Engineer: The binder covers a surface of helix and neighbouring strands on a nucleotidyltransferase domain-containing protein from a Chloroflexota bacterium.

The target: MTRLPKLASNERLALNEYLARLRQQFAEKIVHVWLYGSKARGDSGSEADIDLLVVTQADGWEFEKKVNRLAVEIDLAYDVVLSDHLVDIDRFKQMAARHEPLYHSIQREGVDLWTTELQPTT

The starting minibinder, 68 residues long: MSTSQILIKILRFIIAALDIPQEIFYIYKKENGSKEAEEQYYKEKIKFRKKIRIIEKIIKYLKKEEKQ

Folding the sequences together gives this model.
Amino acid sequence: MTRLPKLASNERLALNEYLARLRQQFAEKIVHVWLYGSKARGDSGSEADIDLLVVTQADGWEFEKKVNRLAVEIDLAYDVVLSDHLVDIDRFKQMAARHEPLYHSIQREGVDLWTTELQPTT
Amino acid sequence: MSTSQILIKILRFIIAALDIPQEIFYIYKKENGSKEAEEQYYKEKIKFRKKIRIIEKIIKYLKKEEKQ
């Protein structure tokens, strides 16, 4: 389990629940869940959104809708705002190839909540 | 059926109806393929997320009132 410095108790519980629900319902479809932005840097103010980049193997509106509904339940239960951006693996590779600012932020300061040890180096 | 039960049903319908504009932004993102369309989709998604959160809080309150 990834330890998340400088998160409030409700935020940590929310992320743990979000990850647990994703593993339960969509394990085969999720590749990464990156925490980024002010929560990853540890410089967030109170009530800042929790920025997540969810890298998926799935595509389609029905999948997007199911994950969004899950996030709404967690937002309500833990009084947070999960700002989850879903991108498929091809789009994530494209972000890398184009050196997009979000990908750069992920590389510098992102925390991979799905896998705690490694990013592929190759 | 109580007033609270009627209001909850209306609010649930509104939440379901909000899927329509979200799907439109999703389809546009997918068909257009540009970074601008992608950014628009995520911006609107978060706006809708916050609206749905408020409505769900109202539903939770109405359920509490009904039990009293």

Analyst: That surface mixes acidic side chains with exposed hydrophobic ones, and two binder helices lie across it. The structures, and every verdict on whether binding rises, falls or holds, are computed rather than measured. Each variant is compared with the parent sequence, the best design so far.

Engineer: What does Glu38Gln + Ile46Gln + Arg49Leu do to the binder?

Analyst: In the second helix, Glu38 pairs with target Arg91, Ile46 touches target Ser83, and Arg49 forms salt bridges with target Asp75 and Asp84. The variant is predicted to diminish binding. The pose shifts, the glutamines hydrogen-bond to target Gln94 and His85, and leucine meets target Trp61 and Asn68. Losing the charge pairs may be responsible.

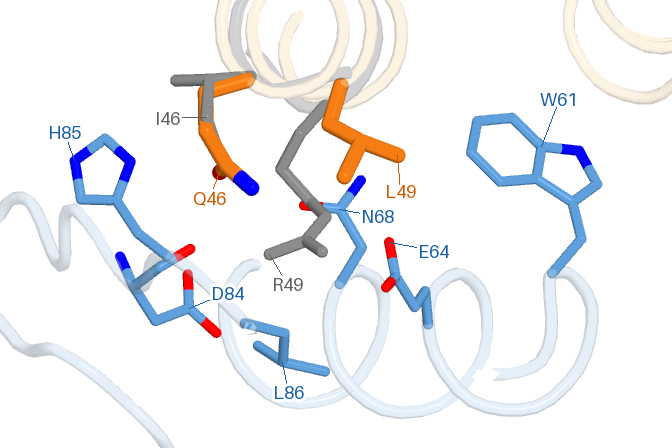
Arg49Leu and Ile46Gln near target Trp61, Asn68 and His85, with the old binder laid onto the new pose, old side chains gray, new ones orange and target residues blue. Dashes in these pictures mark polar contacts in a single prediction; the description keeps to bonds found in a majority of the models.

Engineer: And Tyr41Asp + Lys45Tyr?

Analyst: Binder Tyr41 hydrogen-bonds to target Glu64, while Lys45 bridges target Glu64 and Asp84. Predicted binding diminishes sharply, and no reliable placement emerges. Removing a positive charge and adding a negative one beside these acids is probably unfavorable.

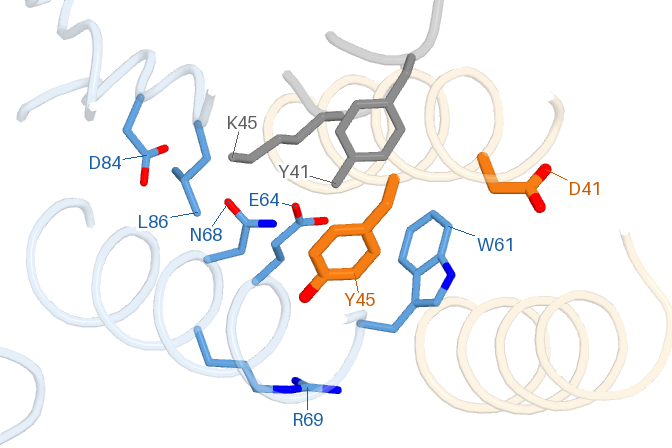
Lys45Tyr and Tyr41Asp with target Glu64, Asn68 and Asp84.

Engineer: What about Gln22Asp + Glu23Ile, in the first helix?

Analyst: Both original residues rest against target Trp61. The pair is predicted to diminish binding. Their replacements still touch the ring, but binder Lys45 loses its salt bridge to target Glu64, so the cost may be indirect.

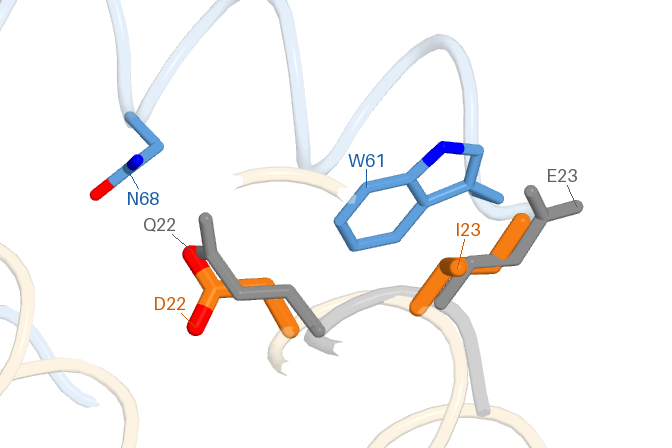
Gln22Asp and Glu23Ile beside target Trp61 and Asn68.

Engineer: Does Pro21Ile matter?

Analyst: Binder Pro21 has no lasting contact with the target. Predicted binding is essentially unchanged, probably because isoleucine stays clear of the interface too.

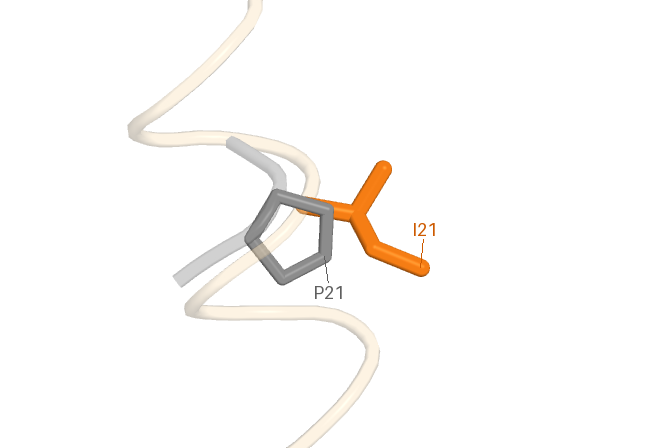
Pro21Ile, with no target residue near enough to draw.

Engineer: How does Glu39Met fare?

Analyst: Binder Glu39, in the second helix, makes no consistent target contact. This replacement is predicted to boost binding and joins the parent sequence. Methionine grazes target His85, and binder Glu38 gains a hydrogen bond to that histidine. An uncharged neighbour may help Glu38 settle there.

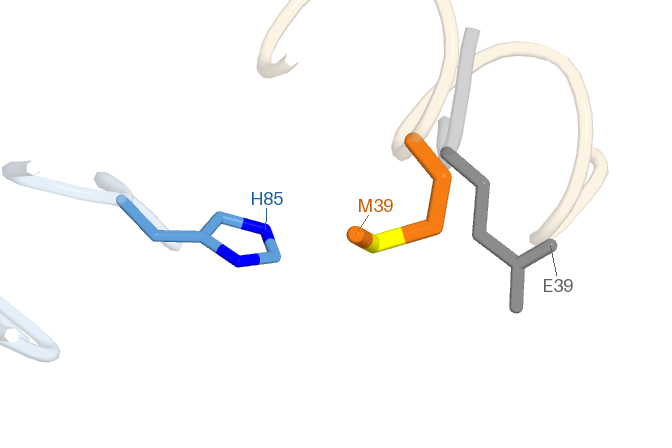
Glu39Met beside target His85.

Engineer: What happens with Arg49Met + Glu56Tyr?

Analyst: Binder Arg49 bonds to target Asn68, Asp84 and the Leu82 backbone, and Glu56 lies against target Leu76. The prediction is greatly diminished binding, without a dependable pose. Methionine cannot reproduce arginine's polar network, though tyrosine may share the blame.

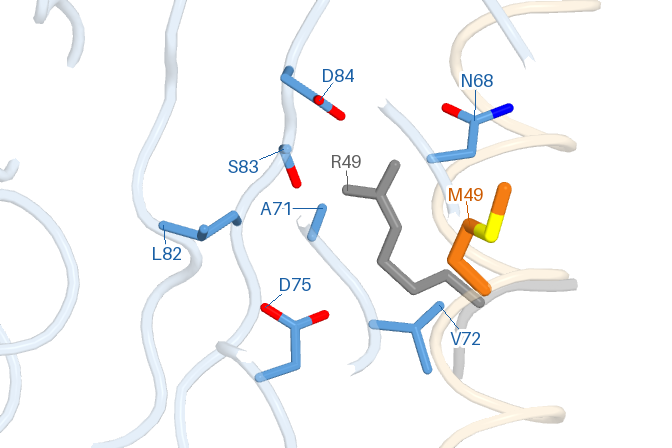
Arg49Met near target Asn68, Leu82 and Asp84, with the variant laid onto the earlier pose.

Engineer: And Tyr42His + Ile46Met?

Analyst: Binder Tyr42 covers target Ser83, Asp84 and His85, hydrogen-bonding to the Ser83 backbone, and Ile46 also touches Ser83. Together they are predicted to boost binding, so both enter the parent sequence. Histidine covers the same stretch and bonds to Ser83 itself, while methionine keeps its predecessor's contact. A smaller ring and a flexible neighbour may fit this strand better, but their contributions cannot be separated.

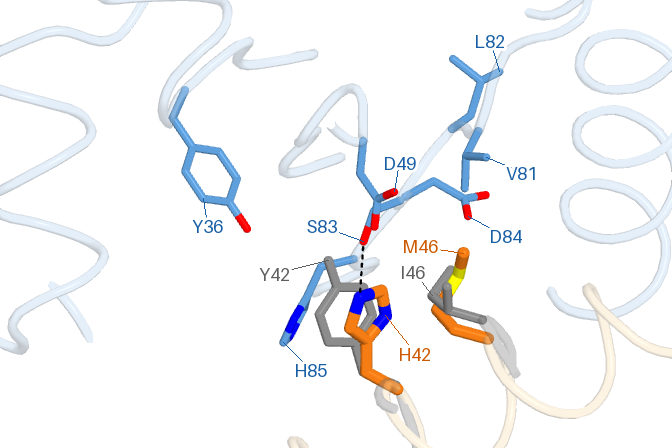
Tyr42His and Ile46Met along target Ser83, Asp84 and His85.

Engineer: What of Gln22Met + Lys45Ser + Met46His?

Analyst: Binder Gln22 touches target Trp61, Lys45 bridges target Glu64 and Asp84, and Met46 touches target Ser83. Binding is predicted to diminish steeply. Methionine retains the tryptophan contact and histidine adds a hydrogen bond to target Asp49, but serine reaches only target Asn68. The missing lysine bridges are the likeliest cause.

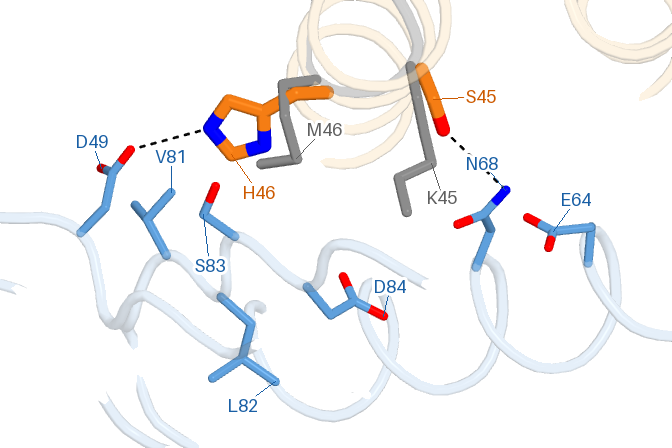
Met46His and Lys45Ser with target Asp49, Glu64, Asn68 and Asp84.

Engineer: How about Glu38Gln + Met39Gln + Glu56Ile?

Analyst: Binder Glu38 bonds to target His85 and Arg91, Met39 leans on His85, and Glu56 meets target Leu76. This combination is predicted to diminish binding greatly. Isoleucine keeps the leucine contact, but Gln38 offers Arg91 only a neutral hydrogen bond and Gln39 leaves His85. A looser hold on that patch could explain it.

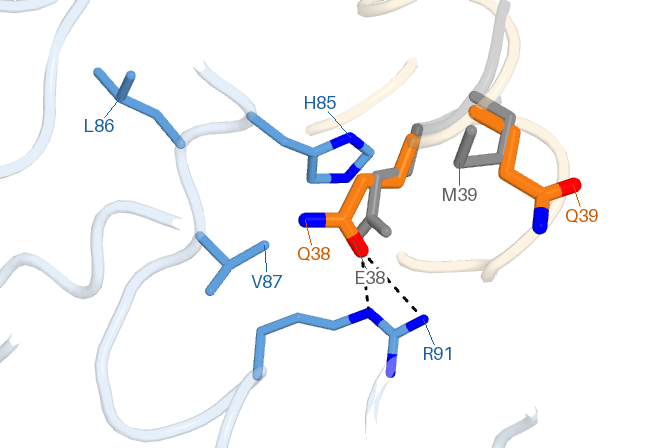
Glu38Gln and Met39Gln near target His85 and Arg91.

Engineer: What does Glu38Met do alone?

Analyst: It removes the binder carboxylate linking target His85 and Arg91. Predicted binding diminishes heavily. The binder sits differently, with methionine off the target, suggesting that glutamate helps position this parent sequence.

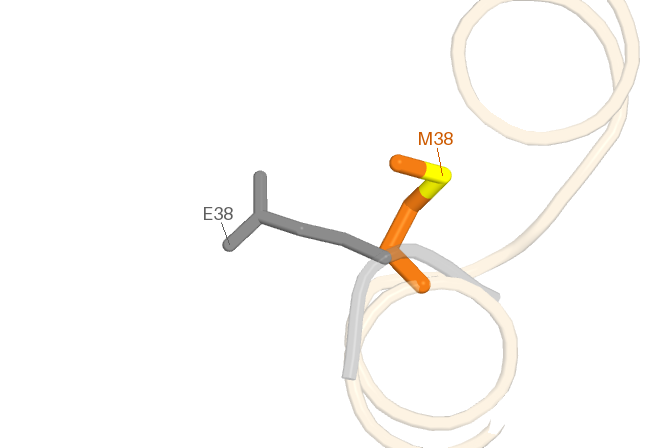
Glu38Met, with the old binder laid onto the new pose and no target residue near enough to draw.

Engineer: And Glu23Lys + Lys35Tyr?

Analyst: Binder Glu23 touches target Trp61, and Lys35, early in the second helix, just brushes target Arg91 and Glu100. The prediction leaves binding about level. Lys23 stays on the tryptophan, while tyrosine spreads over target Glu100, Pro101 and Leu102 and hydrogen-bonds to the Leu102 backbone. Those additions bring no evident net gain.

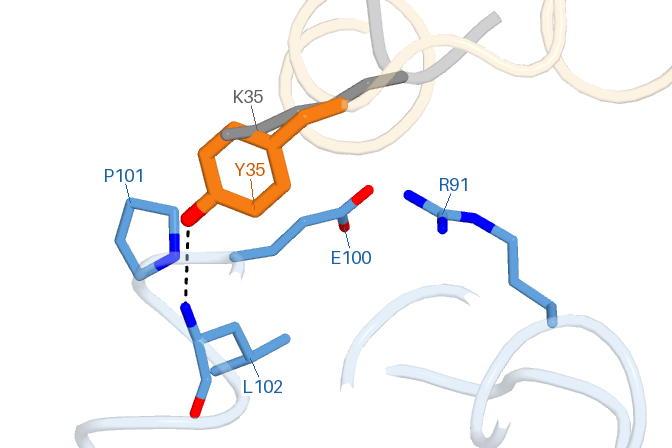
Lys35Tyr beside target Glu100, Pro101 and Leu102.

Engineer: What about Glu23Gln + Lys30Arg + Lys57Asn?

Analyst: Binder Glu23 meets target Trp61, Lys30 pairs with target Asp59 and Asp88, and Lys57 rests on target Leu76. Binding is predicted to hold steady. Glutamine keeps its contact, arginine loses the salt bridges, and asparagine hardly reaches the leucine. These peripheral contacts appear dispensable.

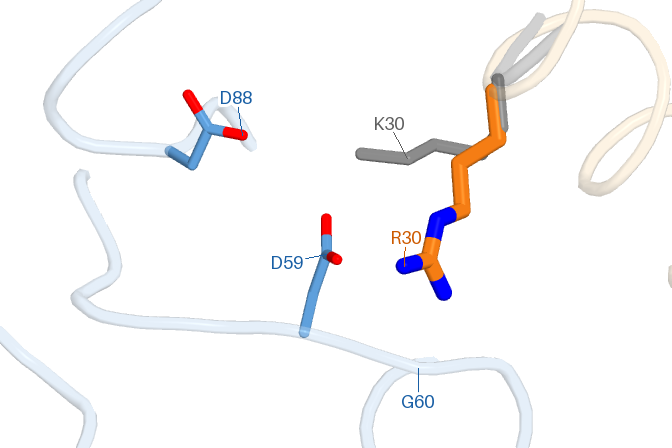
Lys30Arg near target Asp59 and Asp88.

Engineer: How does Lys35Glu + His42Gln + Arg49Val compare?

Analyst: Binder Lys35 skims target Glu100, His42 bonds to target Ser83, and Arg49 ties together target Asn68, Leu82 and Asp84. Diminished binding is predicted. Glutamine keeps the Ser83 bond, but Glu35 approaches the like-charged Glu100, and valine retains only a contact with target Val72. Repulsion and lost polar bonds could both contribute.

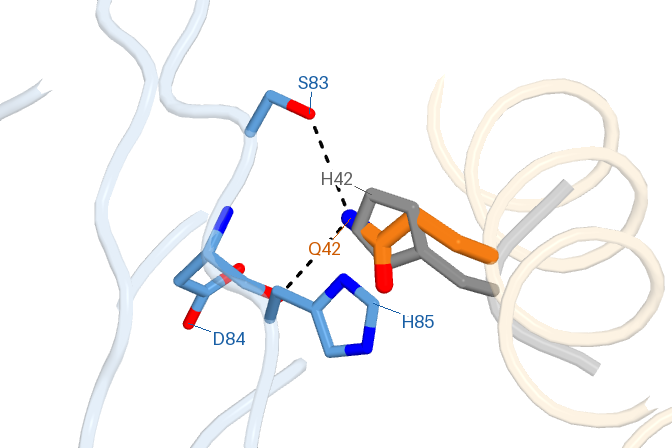
His42Gln against target Ser83, Asp84 and His85.

Engineer: And Lys29Met + Lys45Arg?

Analyst: Binder Lys29, in the first helix, lightly touches target Leu86, while Lys45 bonds to target Glu64, Asn68 and Asp84. The variant is predicted to diminish binding severely. Neither new residue holds the target. Charge alone may not suffice at position 45, where arginine's broader tip could fit poorly, although the methionine clouds that inference.

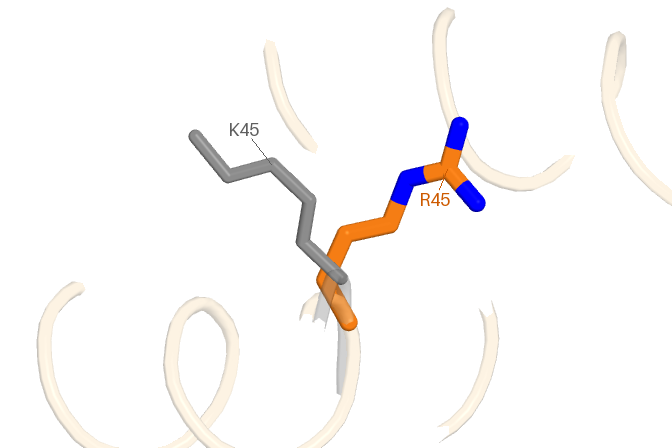
Lys45Arg, with the old binder laid onto the new pose and no target residue near enough to draw.

Engineer: What does Lys35Tyr do by itself?

Analyst: Binder Lys35 has only glancing contact with target Arg91 and Glu100. Predicted binding diminishes drastically, and no trustworthy pose forms. The contacts do not explain this, given that tyrosine is tolerated alongside Glu23Lys.

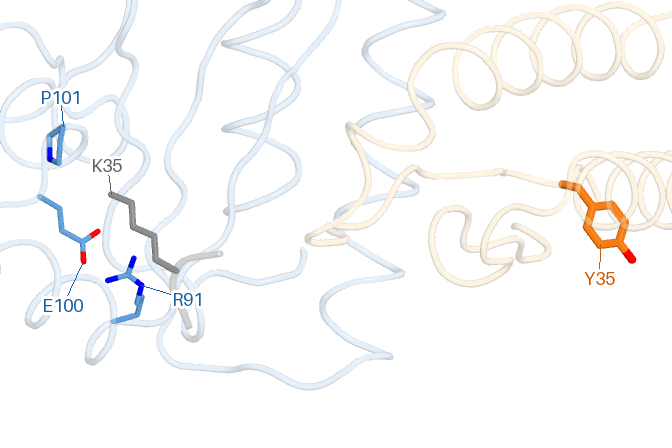
Lys35Tyr near target Arg91, Glu100 and Pro101, with the variant laid onto the earlier pose.

Engineer: And Arg49Tyr?

Analyst: Binder Arg49 touches target Val72 and bonds to target Asn68, Asp84 and the Leu82 backbone. The replacement is predicted to diminish binding. Tyrosine lies along target Asn68, Arg69 and Val72 without those bonds. As with leucine, methionine and valine, a neutral side chain seems a poor substitute here.

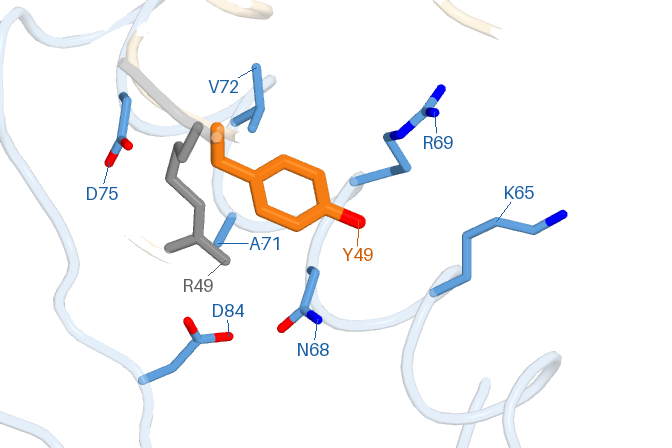
Arg49Tyr among target Asn68, Arg69, Val72 and Asp84.

Engineer: What comes of Ile27Asn + Lys35Tyr + Arg53Leu?

Analyst: Binder Ile27 makes no regular target contact, Lys35 skims target Arg91 and Glu100, and Arg53 lies over target Asp75 and Leu76. The trio is predicted to boost binding and is carried into the parent sequence. Asparagine stays off the target, tyrosine covers target Glu100 through Leu102, and leucine adds target Val72. Binder Arg49 also regains its bridge to Asp75. Leucine plausibly suits the hydrophobic Val72 and Leu76, but no replacement can take sole credit.

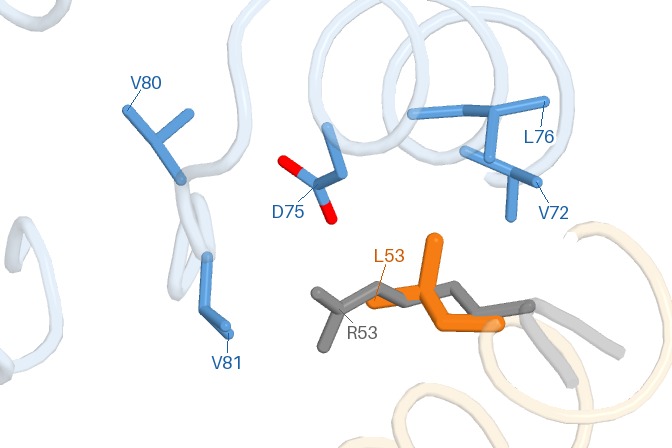
Arg53Leu against target Val72, Asp75 and Leu76.

Engineer: How about Ser34Thr + Glu38Met + Glu56Gln?

Analyst: Binder Ser34, in the loop, has no stable target contact, Glu38 bonds to target His85 and Arg91, and Glu56 touches target Leu76. Little change in binding is predicted. Threonine grazes Arg91, glutamine stays on Leu76, and methionine nestles against target His85, Arg91 and Met95. Binder Tyr35 may now steady this end, making the glutamate less necessary than before.

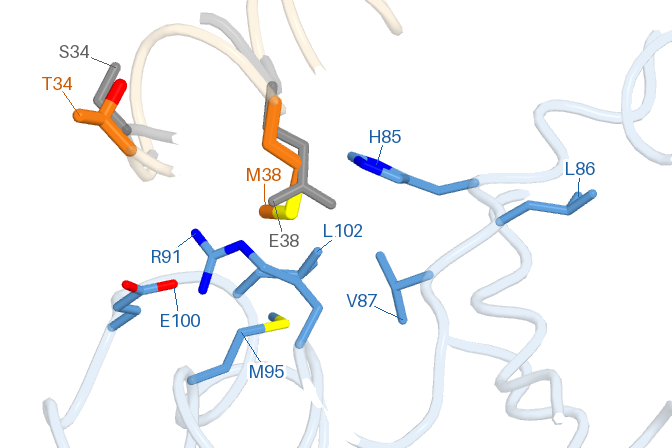
Glu38Met and Ser34Thr near target His85, Arg91 and Met95.

Engineer: And Asp19Glu + Gln22Ile + Ser34Thr?

Analyst: Binder Asp19 pairs with target Arg69 and touches target Trp61 and Lys65, Gln22 meets Trp61, and Ser34 is free of the target. Predicted binding stays much the same. Glutamate keeps the salt bridge, isoleucine keeps the tryptophan contact, and threonine brushes target Arg91, so the chemistry is probably close to equivalent.

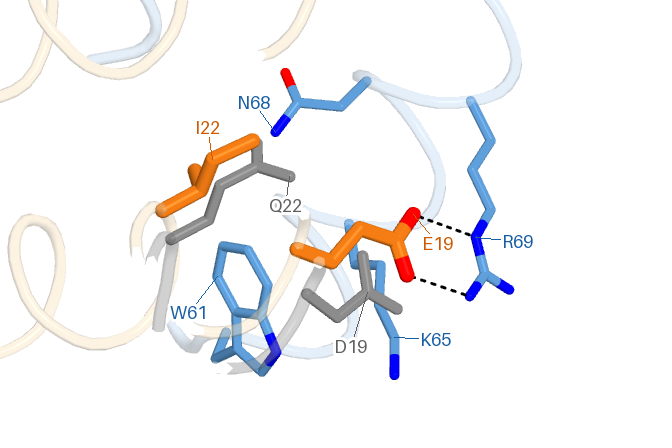
Asp19Glu and Gln22Ile beside target Trp61, Lys65 and Arg69.

Engineer: Which design comes out best?

Analyst: The one carrying Ile27Asn + Lys35Tyr + Glu39Met + Tyr42His + Ile46Met + Arg53Leu. It is predicted to boost binding greatly over the start, with a confidently modelled interface.

Its sequence: MSTSQILIKILRFIIAALDIPQEIFYNYKKENGSYEAEMQYHKEKMKFRKKILIIEKIIKYLKKEEKQ

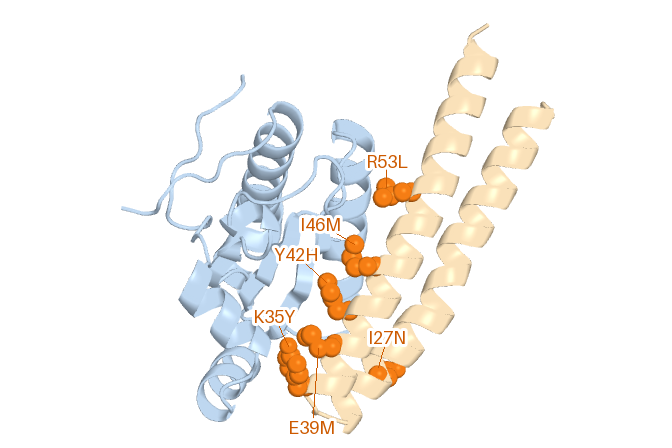
The final complex, with the target pale blue, the binder pale orange and side chains differing from the start as orange spheres.

Engineer: What does this target want from a binder?

Analyst: The predictions favor a positively charged centre: binder Lys45 between target Glu64 and Asp84, and Arg49 reaching target Asp75, Asp84 and the Leu82 backbone. Every variant replacing either fares worse, though only Arg49Tyr isolates the effect.

Around that centre, they favor binder Met39 by target His85, the His42 and Met46 pair along the Ser83 strand, and, as part of a combination, hydrophobic Leu53 over target Val72 and Leu76. Glutamate at binder position 38 suits target His85 and Arg91, with methionine tolerated only in the later background. Binder Tyr35 can cover target Pro101 and Leu102, but only in company with other replacements.

Binder Tyr26 and Tyr41 supply hydrogen bonds to target Asp59 and Glu64, and Asp19 pairs with target Arg69, though none is tested alone. Binder positions 21, 30 and 57 look permissive. The predictions argue against neutral side chains at binder positions 45 and 49, assuming arginine can stand in for Lys45, and placing acids beside target Glu64 or Glu100.